The target is flavodoxin from an unclassified Actinobaculum.

Target sequence: MTIQNSSAKTAVVFFSGKGHTREIAQRLAGEFGVEAEEIEPAEHYSDADLNYTVDDCRANRESFDPQARPALAADIPNVSGYDIVFLGYPIWWGDAAAPLRTFVESVNWAGKTVVPFCTSGGSSITRSVSTLSSLAGAGEWHRGIWIRAHASGEAIAAELKRAGL

Starting minibinder: SEFAALARAARRFIEEVERAAESPGARRLAREFLAEFDRILREGRSDARKRIFRLVLRLVRELGIRDPALRRRFEELIERYGFSY

Here is the predicted structure of the unmutated complex.
């Protein structure tokens, strides 16, 4: 499905640890006829960094430290020319993955509609939307959508309709 | 509520670890974690969800849980309620 709005431009931007969110973001972007744009950390998360079963792995250390701001690569997505930004991420310990904190603080959200989406086994998006919108300090933040891993394009389109999008 | 479901699942996991403990020392340590879990619930702090996750991670580490069935239940709990890729 392609959104027909002569005055609105839509971007799909995401962070992905092991590719689960990337897969969903790419399918979502396809519904709008755009390319998904990845938020790249300056340092890639290795398998060990994402191994939540190790208490002090990087993902855990960053998640449990609310001040953590993982550095991003220099060529992160530029959303300045977009009216609607779909912002995708995995859930780490009930909240958005830590790189999202850095990204959201680096963008001027004034005048933009932000539609968060998450991939999870069942964790609610509500807390992460609250966290990210607070860090952003501006923008019109949608309540967000939860998308199951490996969801088909058809399933994603249905979720968009249910969310009024 | 999602928190209530997390709390029930976490308690059941800690109790399962206690029942599977292979020594009196391990069983006693698991009971200490259950007591700490109960304190987290009684305190009702805004960070209770995060404290439960940290408690479960510490439990698995400190008891050195290697039994595949218990490790699978731990992973199911965390991936259902806490962490995705």
């Amino acid at each position: 499905m392609t959104i027909q709005n002569s005055s609105a431009k839509t971007a799909v931007v995401f962070f992905s640890g092991k590719g689960h969110t990337r897969e969903i973001a790419q399918r979502l972007a396809g519904e709008f006829g755009v390319e998904a744009e990845e938020i790249e950390p300056a340092e890639h998360y290795s398998d060990a960094d994402l191994n939540y079963t190790v208490d002090d792995c990087r993902a855990n250390r960053e998640s449990f430290d609310p001040q953590a701001r993982p550095a991003l690569a220099a060529d992160i997505p530029n959303v300045s020319g977009y009216d609607i930004v779909f912002l995708g991420y995995p859930i780490w310990w009930g909240d958005a993955a830590a790189p999202l904190r850095t990204f959201v603080e680096s963008v001027n959200w004034a005048g933009k509609t932000v539609v968060p989406f998450c991939t999870s086994g069942g964790s609610s998006i509500t807390r992460s939307v609250s966290t990210l919108s607070s860090l952003a300090g501006a923008g019109e933040w949608h309540r967000g959508i939860w998308i199951r891993a490996h969801a088909s394009g058809e399933a994603i389109a249905a979720e968009l309709k249910r969310a009024g999008l | 509520s999602e928190f209530a479901a997390l709390a029930r699942a976490a308690r059941r996991f800690i109790e399962e670890v206690e029942r599977a403990a292979e020594s009196p020392g391990a069983r006693r340590l698991a009971r200490e974690f259950l007591a700490e879990f109960d304190r987290i619930l009684r305190e009702g702090r805004s960070d209770a969800r995060k404290r439960i996750f940290r408690l479960v991670l510490r439990l698995v580490r400190e008891l050195g849980i290697r039994d595949p069935a218990l490790r699978r239940r731990f992973e199911e709990l965390i991936e259902r309620y806490g962490f995705s890729y």

All structures and outcomes described here are computational predictions, and none was checked by experiment.

## Mutant 1: F53T/F83I

In the starting design, the first parent, binder F53 in helix 3 rested on target W93, while F83 in the C-terminal tail lay among target Y52, A59, W92 and W93. Replacing both was predicted to be strongly deleterious, and the binder could no longer be placed reliably. Two small, branched side chains probably could not cover this aromatic surface.

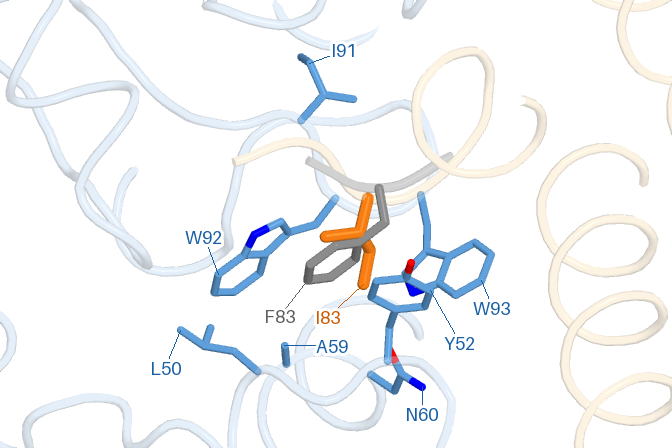
F83I near target Y52, A59, W92 and W93, with the old side chain gray, the new one orange and target residues blue. These views use one predicted model apiece and draw its polar contacts as dashes; some don't hold up in repeat predictions, and the text doesn't count them.

## Mutant 2: F83K/S84M

This pair changed F83 and its neighbor S84, which touched target S120 and hydrogen-bonded to I91, W92 and T119. The prediction was again strongly deleterious, with no dependable binding mode. A charged lysine seems ill suited to the aromatic site, and methionine lacks serine's hydroxyl, so either could have contributed.

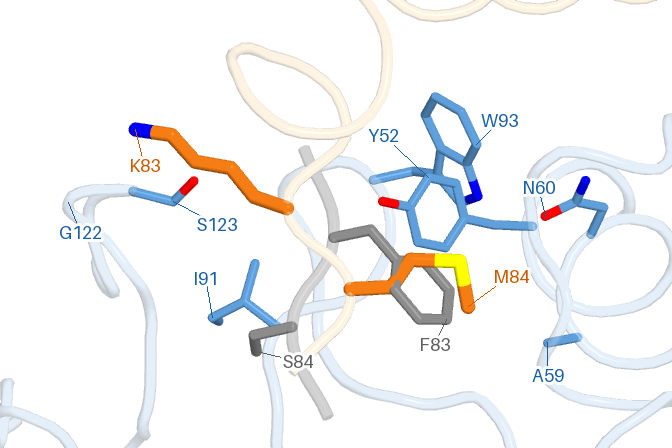
F83K/S84M near target Y52, A59, I91 and W93.

## Mutant 3: F53D/R54K

On helix 3, F53 contacted target W93 and R54 leaned against target F64. Changing them together was predicted to be highly deleterious. K54 still met F64, and D53 touched both rings. The likelier problem was the cost of burying a carboxylate against hydrophobic side chains.

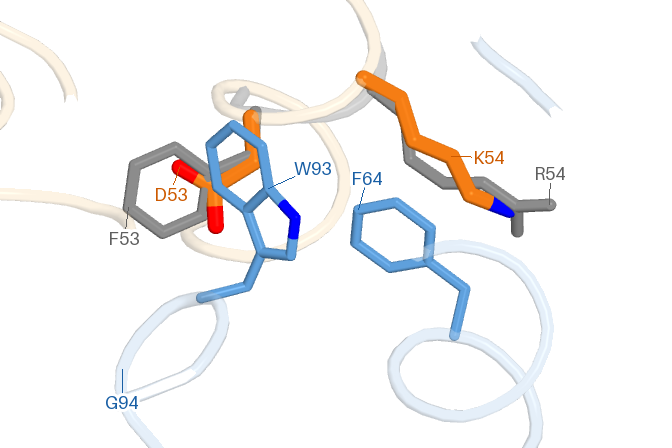
F53D/R54K near target F64 and W93.

## Mutant 4: E2K/Y85M

E2 in helix 1 touched target S123 and hydrogen-bonded to the S124 backbone. The terminal Y85 bonded to target G17 and K18 through its backbone and lay against K18, H20, L50 and Y52. This mutant was predicted to be deleterious.

K2 bonded to target G122 instead, M85 lost G17 and L50, and binder S84 lost its bond to target W92. The tail may have been less well anchored, though the charge reversal could also have mattered.

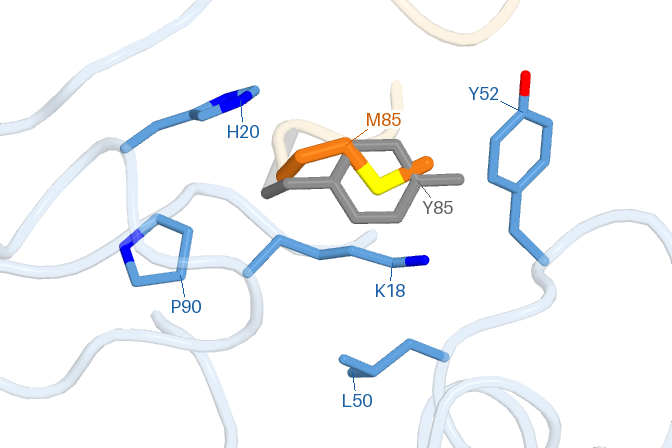
Y85M near target K18, H20, L50 and Y52.

## Mutant 5: E79R/G82E

In helix 4, E79 hydrogen-bonded to target Y52, and G82 made backbone bonds with target W93 and G94. The predicted effect was deleterious. R79 only grazed Y52 and G121. E82 kept the backbone bonds and added side-chain contacts with W93 and G94, but binder S84 slipped off target S120. Losing the Y52 bond or crowding the glycine's close approach might explain the result.

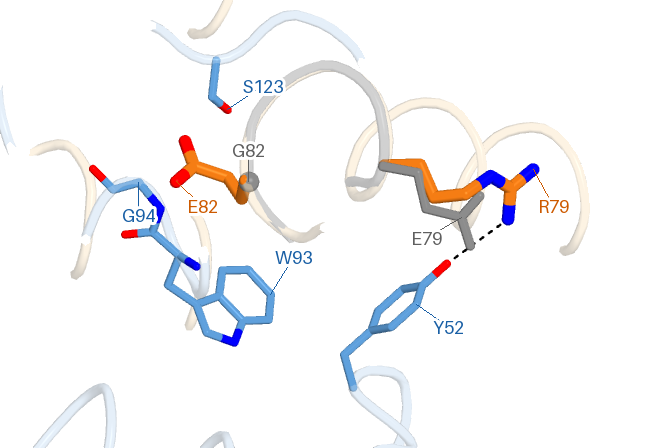
E79R/G82E near target Y52, W93 and G94.

## Mutant 6: F53L/E75P

Here the change at F53, on target W93, came with one at E75, which scarcely reached target Y52. The combination was predicted to be deleterious. L53 still touched W93 and P75 stayed peripheral, but binder K50 lost target F64. Leucine offers less flat surface than phenylalanine, and proline may have distorted helix 4.

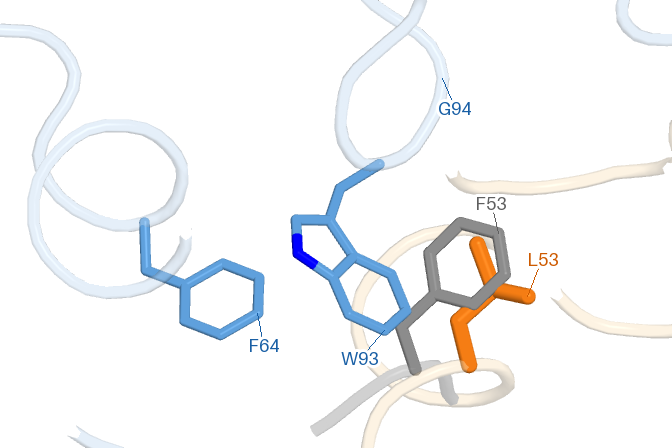
F53L near target F64, W93 and G94.

## Mutant 7: F53M/F74S

F53 was changed alongside F74, which covered target Y52 and T53 from helix 4. This, too, came out as deleterious in the prediction. M53 retained W93, but S74 made no lasting contact. Although binder L57 picked up target Y52, E79 lost it, and Y81 lost its backbone bond to target S123. Removing the F74 ring plausibly unsettled helix 4.

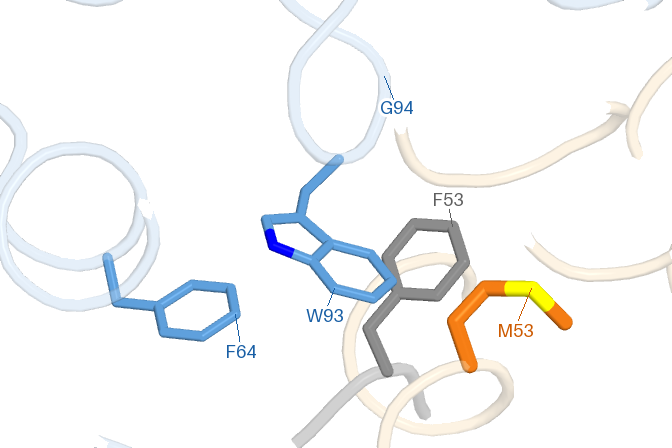
F53M near target F64, W93 and G94.

## Mutant 8: S84Y/Y85R

Both changes fell in the tail, where S84 bonded to target I91, W92 and T119, and Y85 spanned target G17, K18, H20, L50 and Y52. The pair was predicted to be neutral, so the starting design remained the parent.

Y84 kept the backbone bonds to I91 and W92 and laid its ring against target H20, T119, S120 and G121. R85 held only K18. A gain at one position may have offset a loss at the other.

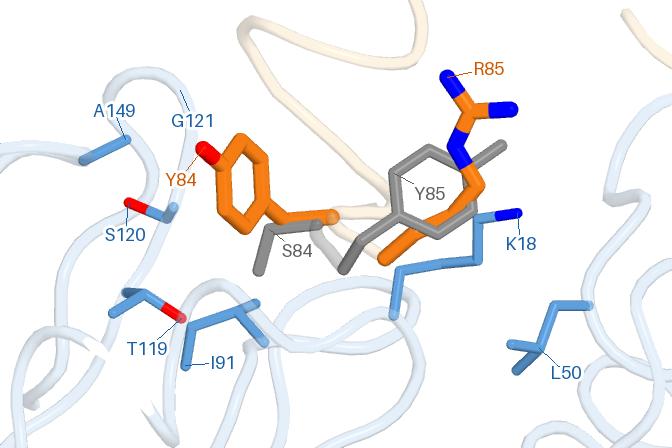
S84Y/Y85R near target K18, I91, T119, S120 and G121.

## Mutant 9: F53W/S84Y

This mutant changed F53, on target W93, and S84, beside target I91, T119 and S120. It was predicted to be beneficial and became the parent.

W53 bridged target F64 and W93, while Y84 covered target H20, T119, S120 and A149 with its backbone bonds intact. The larger rings probably buried more surface, though their contributions could not be separated. Meanwhile, binder E79 traded target Y52 for G121, and binder F74 lost target T53.

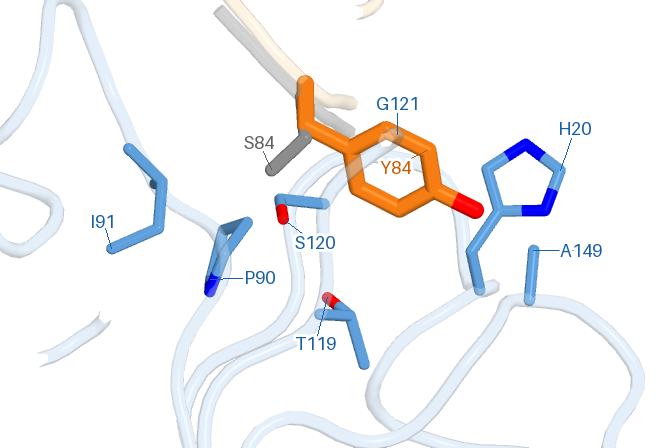
S84Y near target H20, I91, T119, S120 and A149.

## Mutant 10: K50R/I78V

K50 in helix 3 lay on target F64, and I78 in helix 4 contacted target Y52 and W93. These conservative changes were predicted to be beneficial, and both were carried forward.

V78 kept both partners. R50 extended across F64 to target P66 and bonded to the S63 backbone, despite approaching the like-charged target R101. Binder L57, R61 and Y81 also gained contacts with target F64, D55 and S123, respectively. Arginine's broad guanidinium group or the smaller valine may have let the helices seat more closely.

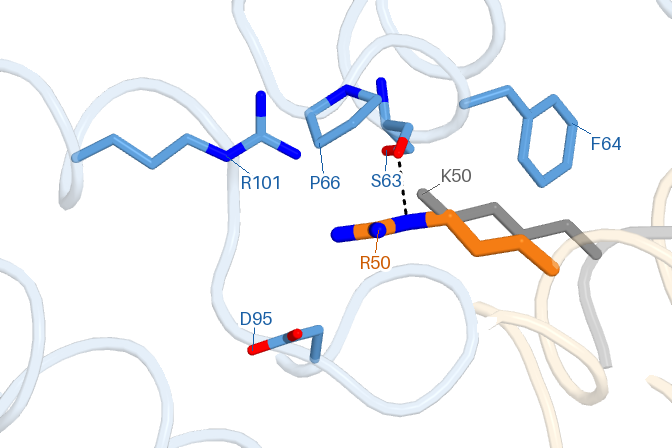
K50R near target S63, F64, P66 and R101.

## Mutant 11: E18L/E79H

Binder E18 in helix 1 had no persistent target contact, and E79 now only brushed target G121 and G122. The prediction was beneficial, making this the new parent. H79 settled against G121, and binder L57 reached target D55. A flat imidazole may suit the exposed glycine backbone. L18 stayed off the interface, so any contribution from it was presumably indirect.

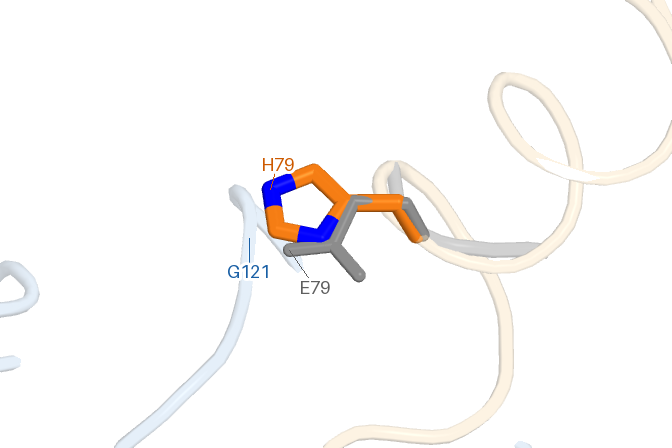
E79H beside target G121.

## Mutant 12: R54G/F83W

R54 still rested on target F64, and F83 on target Y52, A59, W92 and W93. Shrinking one and enlarging the other was predicted to be severely deleterious.

G54 all but lost F64. W83 kept its partners and added target L50, but binder Y84 and Y85 lost backbone bonds to target W92 and G17. The indole may have displaced the tail, and glycine may have weakened helix 3.

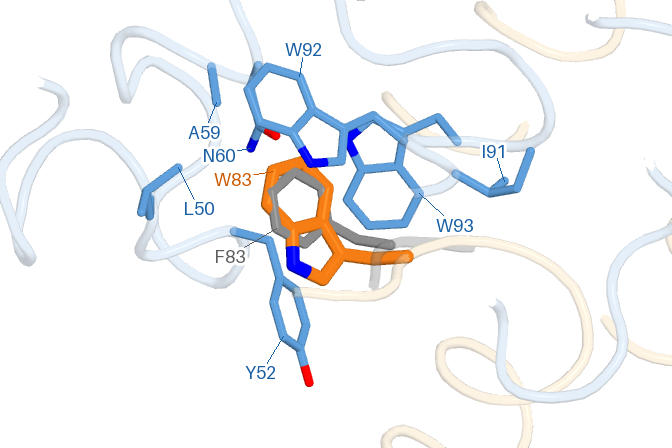
F83W near target L50, Y52, A59, W92 and W93.

## Mutant 13: E75I/Y85D

E75 lay at the fringe of target Y52, while Y85 bonded to target G17 and K18 and touched L50 and Y52. These changes were predicted to be neutral and were not kept.

I75 and binder H79 both engaged Y52. D85 hydrogen-bonded to target G17, K18, H20 and W92, as might be expected where a flavodoxin normally holds its cofactor's phosphate. These gains perhaps balanced the missing ring and binder Y84's lost contacts with target W92 and T119.

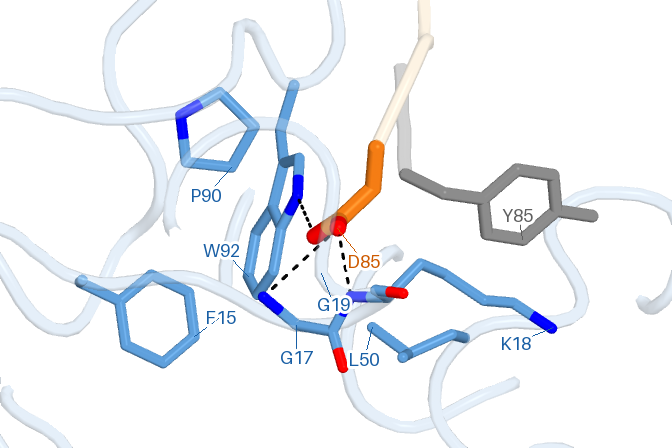
Y85D near target G17, K18, P90 and W92.

## Mutant 14: E75I/G82L

The peripheral E75 was changed again, this time with G82, whose backbone bonded to target W93. A strongly deleterious effect was predicted.

I75 hardly reached target Y52. L82 pressed on W93 and bonded to target G94, and binder H79 gained hydrogen bonds, but binder L57 lost target D55, F64 and W93. Since E75I was tolerated in the preceding mutant, G82L was the likelier cause, perhaps by wedging helix 3 away.

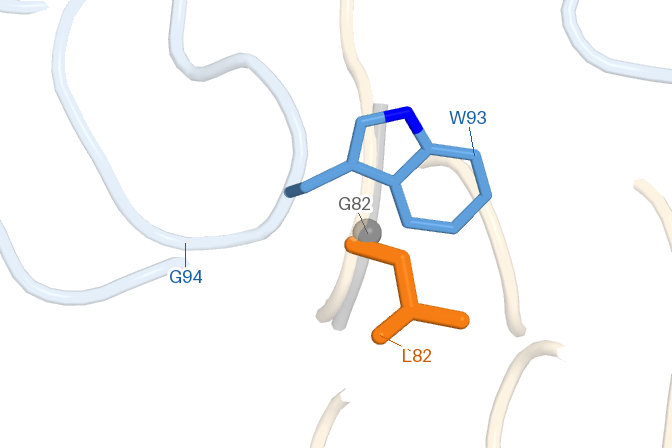
G82L near target W93 and G94.

## Mutant 15: W53F/Y84L

In the parent, W53 spanned target F64 and W93, and Y84 covered target H20, T119 and S120. Reducing both side chains was predicted to be strongly deleterious. F53 reached only W93, L84 lost H20 and the W92 bond, and binder Y85 lost its bond to target G17. The smaller residues probably left both sites underfilled.

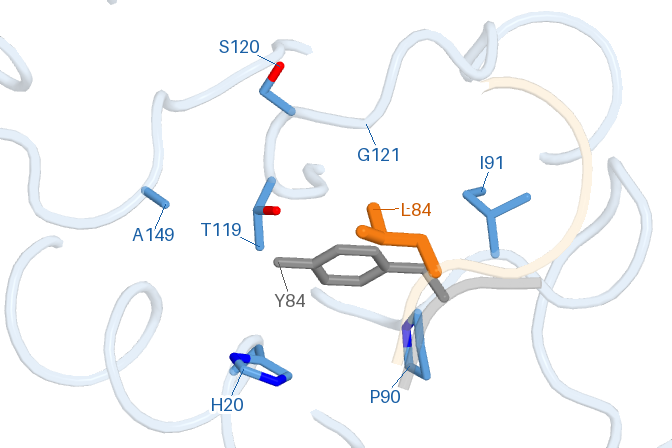
Y84L near target H20, I91, T119 and S120.

## What the target favors

The best design was mutant 11, carrying E18L/K50R/F53W/I78V/E79H/S84Y. Its modelled interface was confident, and it was predicted to be a large improvement on the start.

Final sequence: SEFAALARAARRFIEEVLRAAESPGARRLAREFLAEFDRILREGRSDARRRIWRLVLRLVRELGIRDPALRRRFEELVHRYGFYY

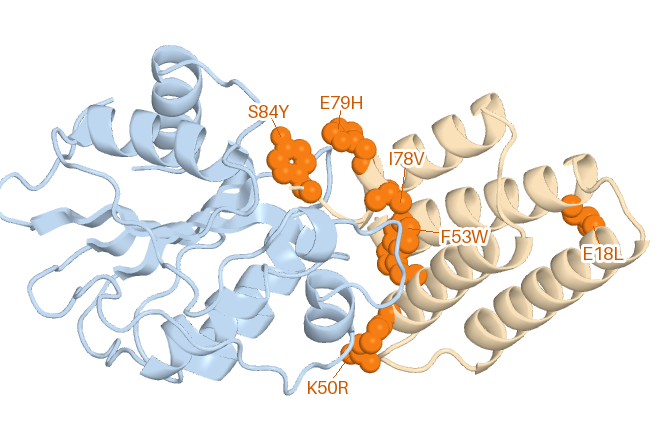
The final complex, with the target pale blue, the binder pale orange and side chains that differ from the start shown as orange spheres.

Because changes always came in pairs, preferences at single positions remain inferences. The predictions favor broad hydrophobic coverage of target F64, W93 and Y52. On binder helix 3, that means tryptophan at 53, leucine at 57 and long side chains such as arginine at 50 and 54, with R61 forming a salt bridge to target D55. On helix 4, they favor F74 and a compact hydrophobe at 78 against target Y52, and histidine at 79 against target G121.

The binder's C-terminal end appears to need glycine at 82, phenylalanine at 83 and preferably tyrosine at 84, with backbone bonds to target I91, W92 and W93. Position 85 seems more permissive, accommodating tyrosine, aspartate or arginine in the combinations tried. The predictions argue against a side chain at 82, a smaller, larger or charged replacement at 83, aliphatic residues at 84, and nonaromatic residues at 53, even when such changes add local contacts.